The target is an ACB domain-containing protein from the bacterial family Bacillaceae, and our sequence may be just one domain of it.

Here is the target: MEQYIEQLTEIFKEWKEKSPFIAECFKKRDRNKAKEPMIYFFHQFLKALFFGNRKMVDEQVFLKWKENVKKLNGLPVNAIERLSFIEEQPDHYQSFIQLSELFSEWEKKSVILFKRKT

And here is our starting design, a minibinder of 94 residues: FDIDPNDREELRDFLRLLVVYLSGLDDEELRGYYRRARRSLRRLERGEEEPSEEIARLIRRAVEAGIEYLREHDPDQADELEELVRERQRRARR

Structure prediction before any mutation:
């Protein structure tokens, strides 16, 4: 339990530190520079989903993430649709908006989920 | 714009796009379209609703209204949505 919380906290911390850089990339209309960090944080968010559900992550989860994410008990609203858009369009500003909202929503929801499981 | 009311995959692709782009927009009409698109998407995915002209009409109206709103409030987002609408139409023809 504490290890999942610790890993989840580190993911949220890293997002908060790096997301201003991504925001600046989109402000400057530099989709190319935004793309790699967007893909990185897409995968970090997938990890955060599993950690918030107290589940381990392996490489197969990323390859077939839709099927595995659908099995989780706790998810953000419209998670599959929003994450699918981000995966297909990582260099689009709307993907950054959705990923930012997902991180914020999940940070709040995961706290509640950890309290309820006790 | 042209959308096949009998093509479940095409309708689903457009409804997903609307759920993403209309989410959180501060406009009463667009909030209504968002709710209708989300419900239709869920029902299509669950097999509880069949493809129909009514869903296709919803998509056309919602896309047009969404682009019009974004053109005024966030032109770059309007351009992005128009680009993706055309891309979805090209996919459906394959």
């Amino acid at each position: 339990m504490e290890q999942y919380i610790e890993q989840l906290t580190e993911i949220f911390k890293e997002w908060k530190e790096k997301s201003p850089f991504i925001a600046e990339c989109f402000k400057k209309r530099d989709r190319n520079k935004a793309k790699e960090p967007m893909i990185y944080f897409f995968h970090q968010f997938l990890k955060a989903l599993f950690f918030g559900n107290r589940k381990m992550v392996d490489e197969q989860v990323f390859l077939k993430w839709k099927e595995n994410v659908k099995k989780l008990n706790g998810l953000p609203v419209n998670a599959i649709e929003r994450l699918s858009f981000i995966e297909e369009q990582p260099d689009h500003y709307q993907s950054f908006i959705q990923l930012s909202e997902l991180f914020s929503e999940w940070e709040k929801k995961s706290v509640i989920l950890f309290k309820r499981k006790t | 714009f042209d959308i096949d009311p009998n093509d479940r995959e095409e309708l689903r692709d457009f409804l997903r796009l609307l759920v993403v782009y209309l989410s959180g927009l501060d406009d009463e009409e667009l909030r209504g379209y968002y709710r209708r698109a989300r419900r239709s998407l869920r029902r299509l995915e669950r097999g509880e609703e069949e493809p129909s002209e009514e869903i296709a009409r919803l998509i056309r109206r919602a896309v047009e209204a969404g682009i019009e709103y974004l053109r005024e409030h966030d032109p770059d987002q309007a351009d992005e949505l128009e680009e993706l609408v055309r891309e979805r139409q090209r996919r459906a023809r394959r």

The site offers two aromatic residues, F85 and Y93, among polar ones such as N78, H92, Q94 and Q98. It also carries charge, positive at R29 and R31 and negative at E81 and E88. The binder meets it with helices 1, 2 and 4.

All the structures and binding changes we will discuss are computed predictions, and none has been measured. Each trial mutates the best design so far, which we call the template, and is compared with it.

## Trial 1

We begin with S23V+S40A, and predicted binding is reduced. Neither serine has a steady contact with the target. The new valine, in a loop, grazes target Q98, while the alanine in helix 2 makes no contact. Binder V20 gains a backbone hydrogen bond to target Q94, so the contacts don't explain the loss.

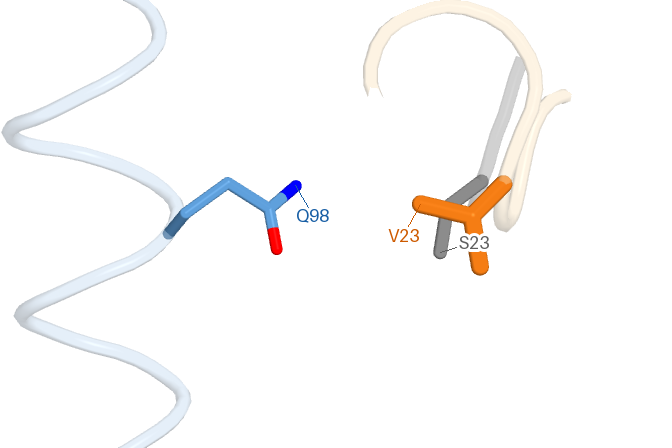
S23V beside target Q98, with the old side chain in gray, the new in orange and the target in blue. The close-ups each come from a single predicted structure, whose polar contacts are dashed; the text counts only contacts that most of the models share.

## Trial 2

Now take S23V alone: predicted binding is much weaker. The binder can no longer be placed reliably on the target. Perhaps this loop needs a shape that a branched valine adopts poorly.

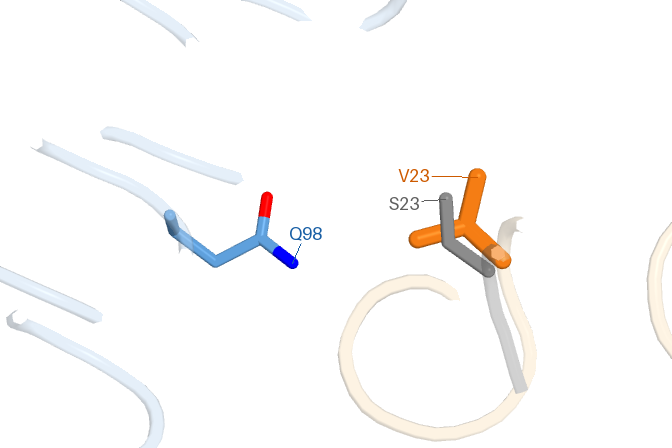
S23V with target Q98.

## Trial 3

With V19I+E45Y+E87M, the modelled interface deteriorates. In helix 1, isoleucine rests against target N78 as valine does. Tyrosine removes a negative charge near target E81 but hardly reaches that residue, and methionine loses a faint contact with target Q89. Any relief of repulsion is apparently not enough.

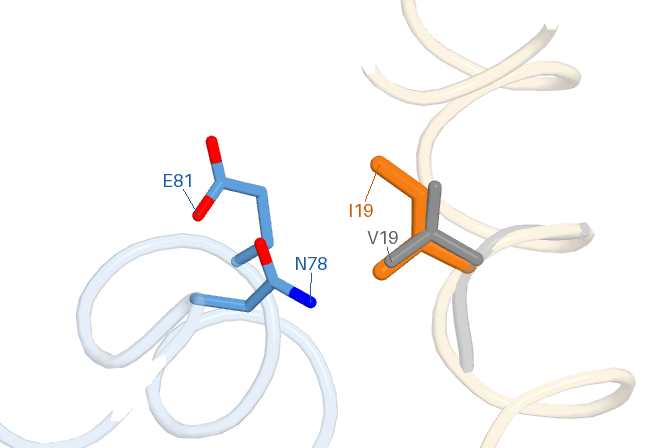
V19I with target N78 and E81.

## Trial 4

R38W+E45I+E80M is predicted to bind far more weakly, and yields no trustworthy arrangement of the complex. In the template, R38 hydrogen-bonds to target N78, while E80 pairs with target R31 and bonds to the backbone of target Y93. Hydrophobic replacements probably cannot do those jobs, though we can't apportion the blame.

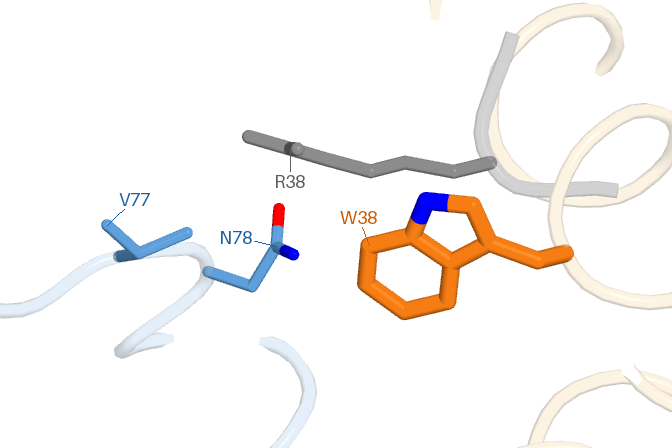
R38W with target V77 and N78.

## Trial 5

Next is Y21F+S23V, which is inferior by the score. The template's Y21, in helix 1, lies against target F85 and Q94, but the mutant's placement is too uncertain to read. Since S23V is harmful alone, we learn little about phenylalanine.

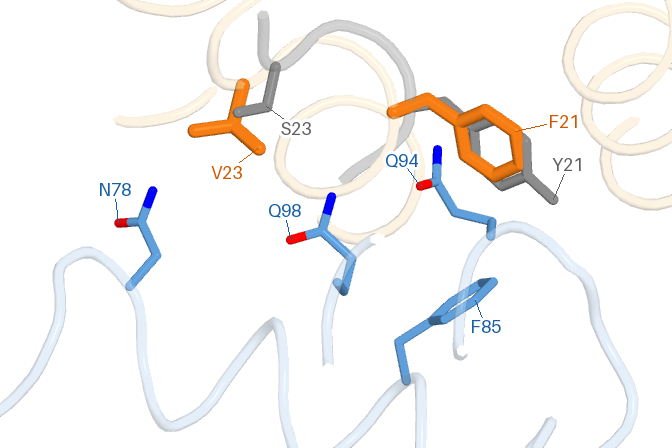
Y21F+S23V with target N78, F85, Q94 and Q98.

## Trial 6

With Y69W+D76I, predicted binding is improved, and this becomes the template. Position 69, in helix 3, has no steady contact either way. In helix 4, position 76 trades a salt bridge with target R29 for packing against R29 and Y93. Isoleucine plausibly suits both the arginine's hydrocarbon stem and the aromatic ring, and binder D79 takes over the salt bridge.

Binder R38 and Q77 also gain packing on target N78 and I97, respectively, while binder R88 loses its bridge to target E88.

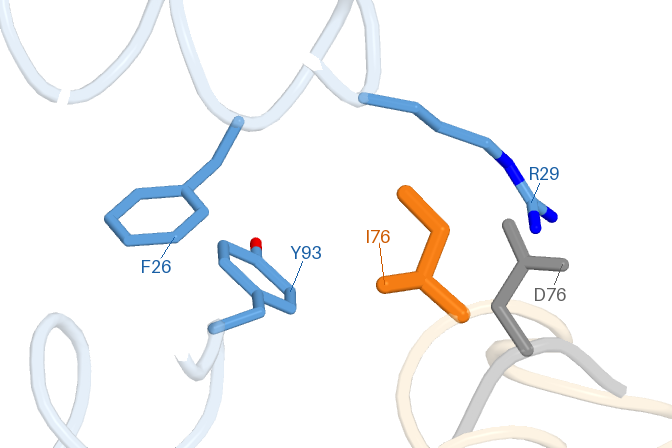
D76I with target F26, R29 and Y93.

## Trial 7

L41A+P75R leaves predicted binding essentially unchanged, so we keep the template. Alanine gives up a marginal contact with target E81, and arginine skims target R29 just as proline does. Binder R38 stops packing on target N78, at no evident cost.

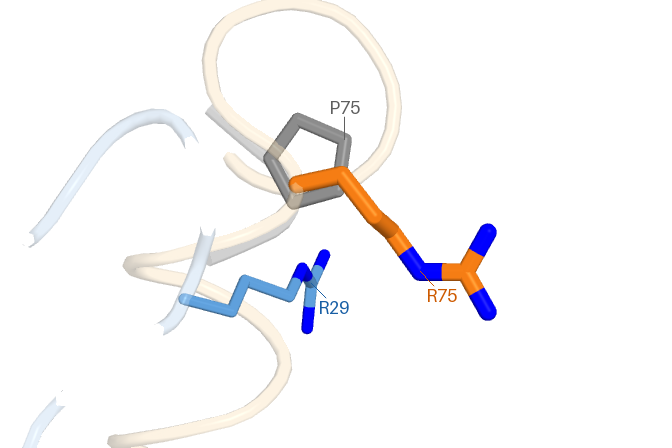
P75R with target R29.

## Trial 8

What about Y21F by itself? It is predicted to bind more tightly, and we carry it forward. The ring still sits against target F85 and Q94, and binder E83 gains a hydrogen bond to target H92. Only a hydroxyl has gone, which suggests that this spot favors the ring without a polar group that must shed water.

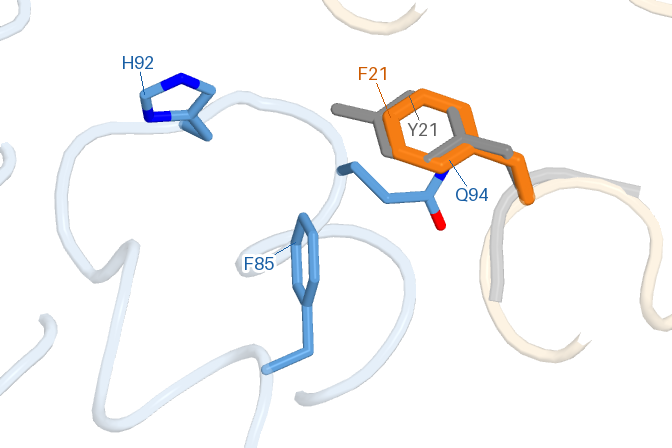
Y21F with target F85, H92 and Q94.

## Trial 9

The binder mutations D7S+R12L+R31K give a design that is superior by the score, and all three enter the template. They lie in a loop, helix 1 and helix 2, and none steadily touches the target before or after. An effect on the binder's own fold is possible, but the contacts offer no explanation.

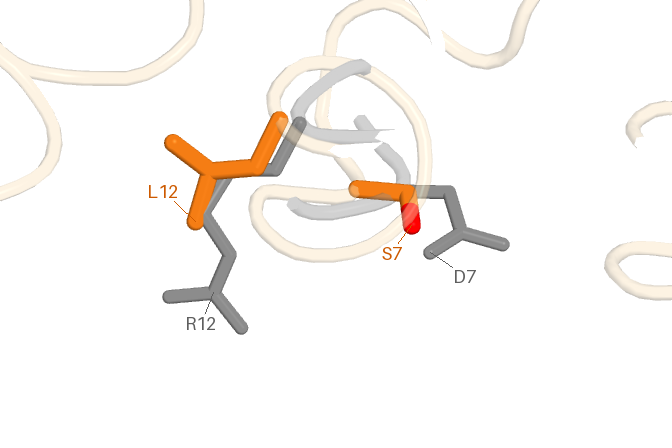
D7S+R12L, with no target residue near enough to draw.

## Trial 10

After I3V+V63A, predicted binding is about the same, and the template stays. These loop and helix 3 positions remain off the interface. Binder L84 loses contact with target Q89, and the bridge from binder R88 to target E88, present again in the template, drops out. Both losses seem tolerable.

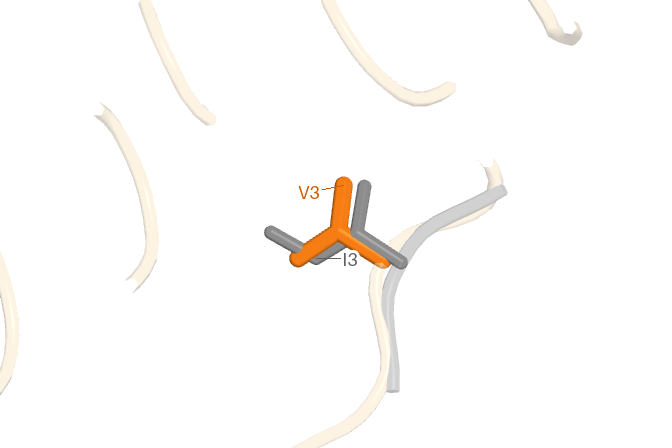
I3V, with no target residue close enough to show.

## Trial 11

For S23V+S40A+E49I, predicted binding is greatly reduced. None of the original residues holds the target, and of the new ones only valine brushes it, at Q98. Elsewhere, binder L17 loses the packing it has on target F85 in the template, and binder R88 loses its salt bridge.

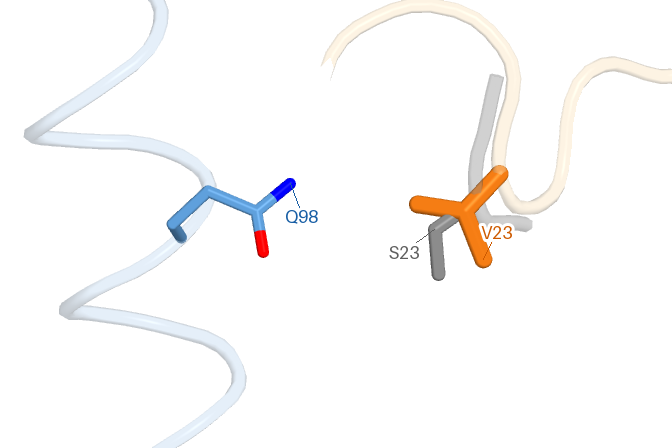
S23V and target Q98.

## Trial 12

S23V alone, on this template, is also predicted to bind much more weakly. For a glancing contact with target Q98, binder L17 and V19 come off target F85 and N78, and the R88 bridge goes. We can infer that a loop residue with no steady contact may still help position helix 1.

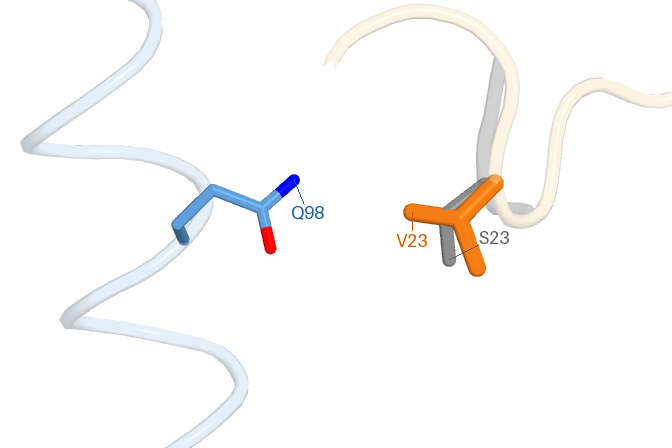
A close view of S23V with target Q98.

## Trial 13

With F21L+Y34F+E45K, the modelled interface deteriorates sharply. Lysine turns a like-charge pairing with target E81 into a salt bridge. But leucine keeps only target Q94, losing F85, and phenylalanine at 34 lacks the hydroxyl that bonds to target N78. Binder R38 and R42 lose their hydrogen bonds to N78 too. Together, these losses likely outweigh the new charge pair.

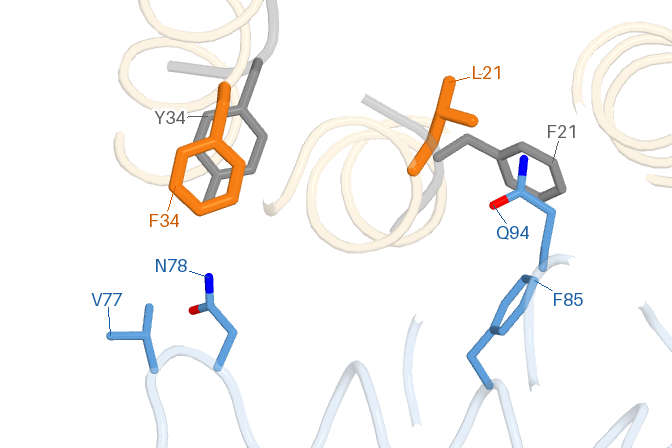
F21L+Y34F with target V77, N78, F85 and Q94.

## Trial 14

E10M+F21Y+E64R makes predicted binding weaker. Positions 10 and 64 stay clear of the target. Tyrosine keeps the packing on target F85 and Q94, but binder E83 loses its hydrogen bond to target H92. That mirrors trial 8, although the other two mutations may contribute.

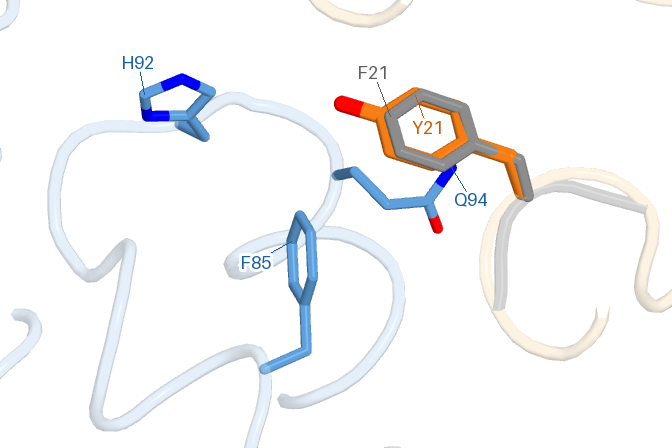
F21Y with target F85, H92 and Q94.

## Trial 15

In helix 4, Q77Y+R91H is far inferior by the score. Tyrosine preserves contact with target Y93 and a hydrogen bond to Q94, but no longer packs on I97. Histidine drops the salt bridge to target E88, and binder R88 follows, so that glutamate loses both partners. Binder L17 and E83 also shed contacts. Either mutation could be responsible.

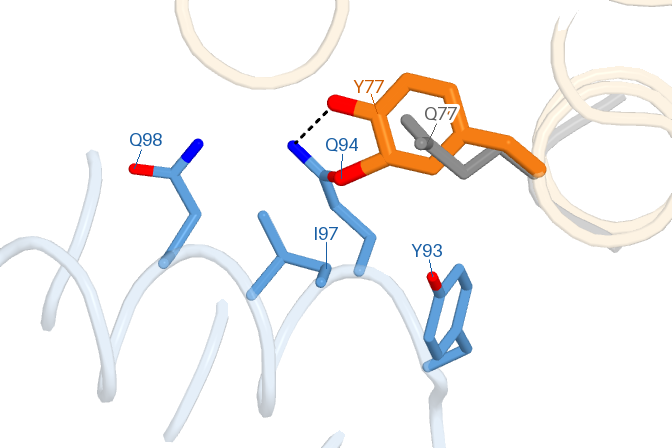
Q77Y with target Y93, Q94, I97 and Q98.

## Trial 16

With R38P+R42Y+E87P, predicted binding is reduced. Both arginines hydrogen-bond to target N78, and R42 also bridges to target E81. In their place, P38 only grazes N78 and Y42 makes no steady contact, while P87 loses a light touch on target Q89. Prolines may also distort helices 2 and 4.

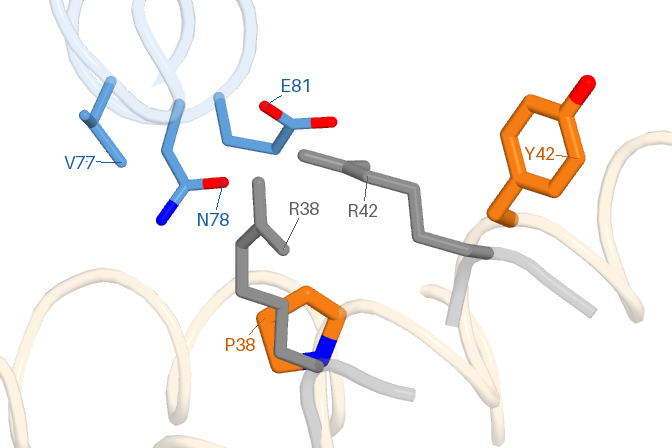
R38P+R42Y with target V77, N78 and E81.

## Trial 17

The reversal I76D is predicted to bind more weakly. Aspartate still contacts target Y93 and regains its salt bridge with target R29, but binder D79 loses its own. This isolates a benefit from isoleucine, probably because packing at 76 and a charge at 79 engage the arginine in complementary ways.

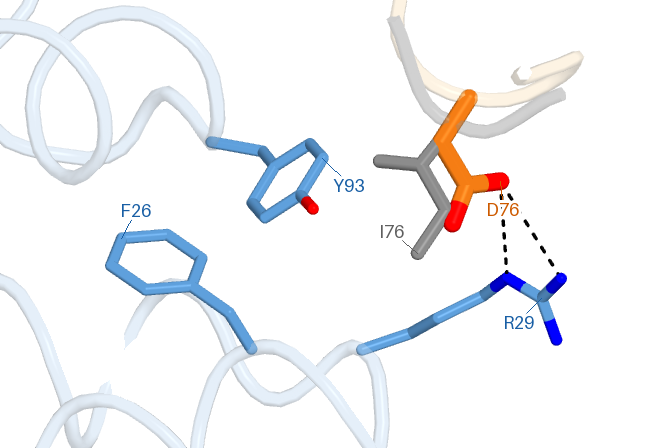
I76D with target F26, R29 and Y93.

## Trial 18

With R43A, predicted binding is effectively unchanged, and we retain the arginine. Neither side chain at this helix 2 position engages the target. Binder R91 loses its bridge to target E88, apparently without penalty.

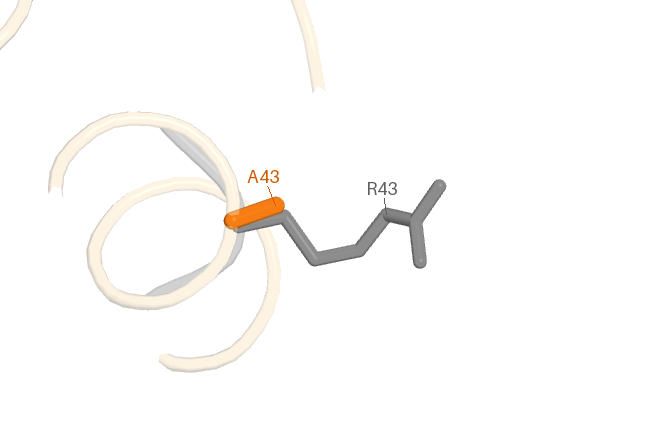
R43A, with no target residue within drawing range.

## Trial 19

For F21L+E80Q, predicted binding is far weaker. This time leucine keeps both target F85 and Q94. Glutamine still lies against target Y93, but loses glutamate's salt bridge to R31, its packing on H92 and its hydrogen bonds to the backbone of Y93 and Q94. New contacts from binder Q77 and E87 come with lost packing from V19, V20 and L41. The missing carboxylate is a likely cause, but leucine may share the blame.

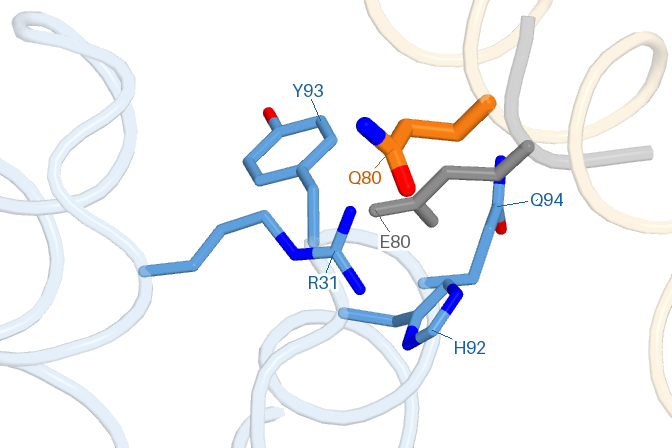
E80Q with target R31, H92, Y93 and Q94.

## What the target wants

The best design is the template from trial 9. It carries D7S+R12L+Y21F+R31K+Y69W+D76I and is predicted to bind far more tightly than the start, with a confidently modelled interface.

Here is its sequence: FDIDPNSREELLDFLRLLVVFLSGLDDEELKGYYRRARRSLRRLERGEEEPSEEIARLIRRAVEAGIEWLREHDPIQADELEELVRERQRRARR

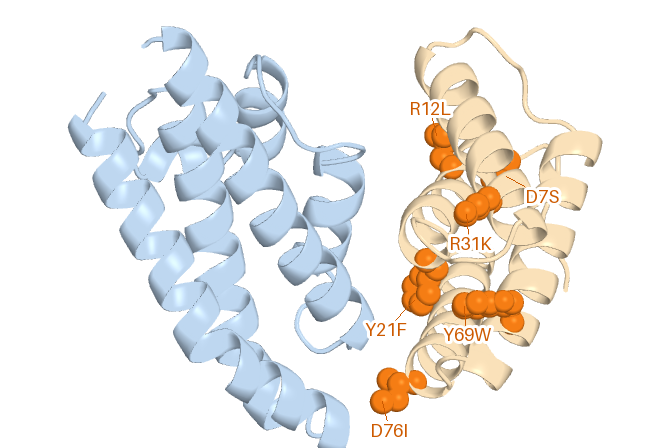
The whole final complex, with the target in pale blue, the binder in pale orange and side chains that differ from the start as orange spheres.

The predictions favor hydrophobic packing on the site's two aromatic residues, F85 and Y93. Binder L17, V20, F21 and L84 gather around target F85, and binder I76 lies against target Y93 and R29. Single mutations support phenylalanine over tyrosine at 21, and isoleucine over aspartate at 76.

Around that packing, they favor matched polar partners. Binder Y34, R38 and R42 offer hydrogen bonds to target N78, and binder Q77 bonds to target Q94. Acidic residues at binder positions 79, 80 and 83 meet target R29 and R31, with E80 also holding the target's backbone. Binder arginines at 88 and 91 meet target E88, though either bridge alone seems expendable.

The clearest thing to avoid is valine in place of the loop serine at 23. Combinations that put leucine at 21, remove the charge at 80 or strip the hydrogen bonds from target N78 also fare poorly, though those mutations are never tested singly. For this target, the predictions favor refining the hydrophobic contacts while keeping the surrounding polar network intact.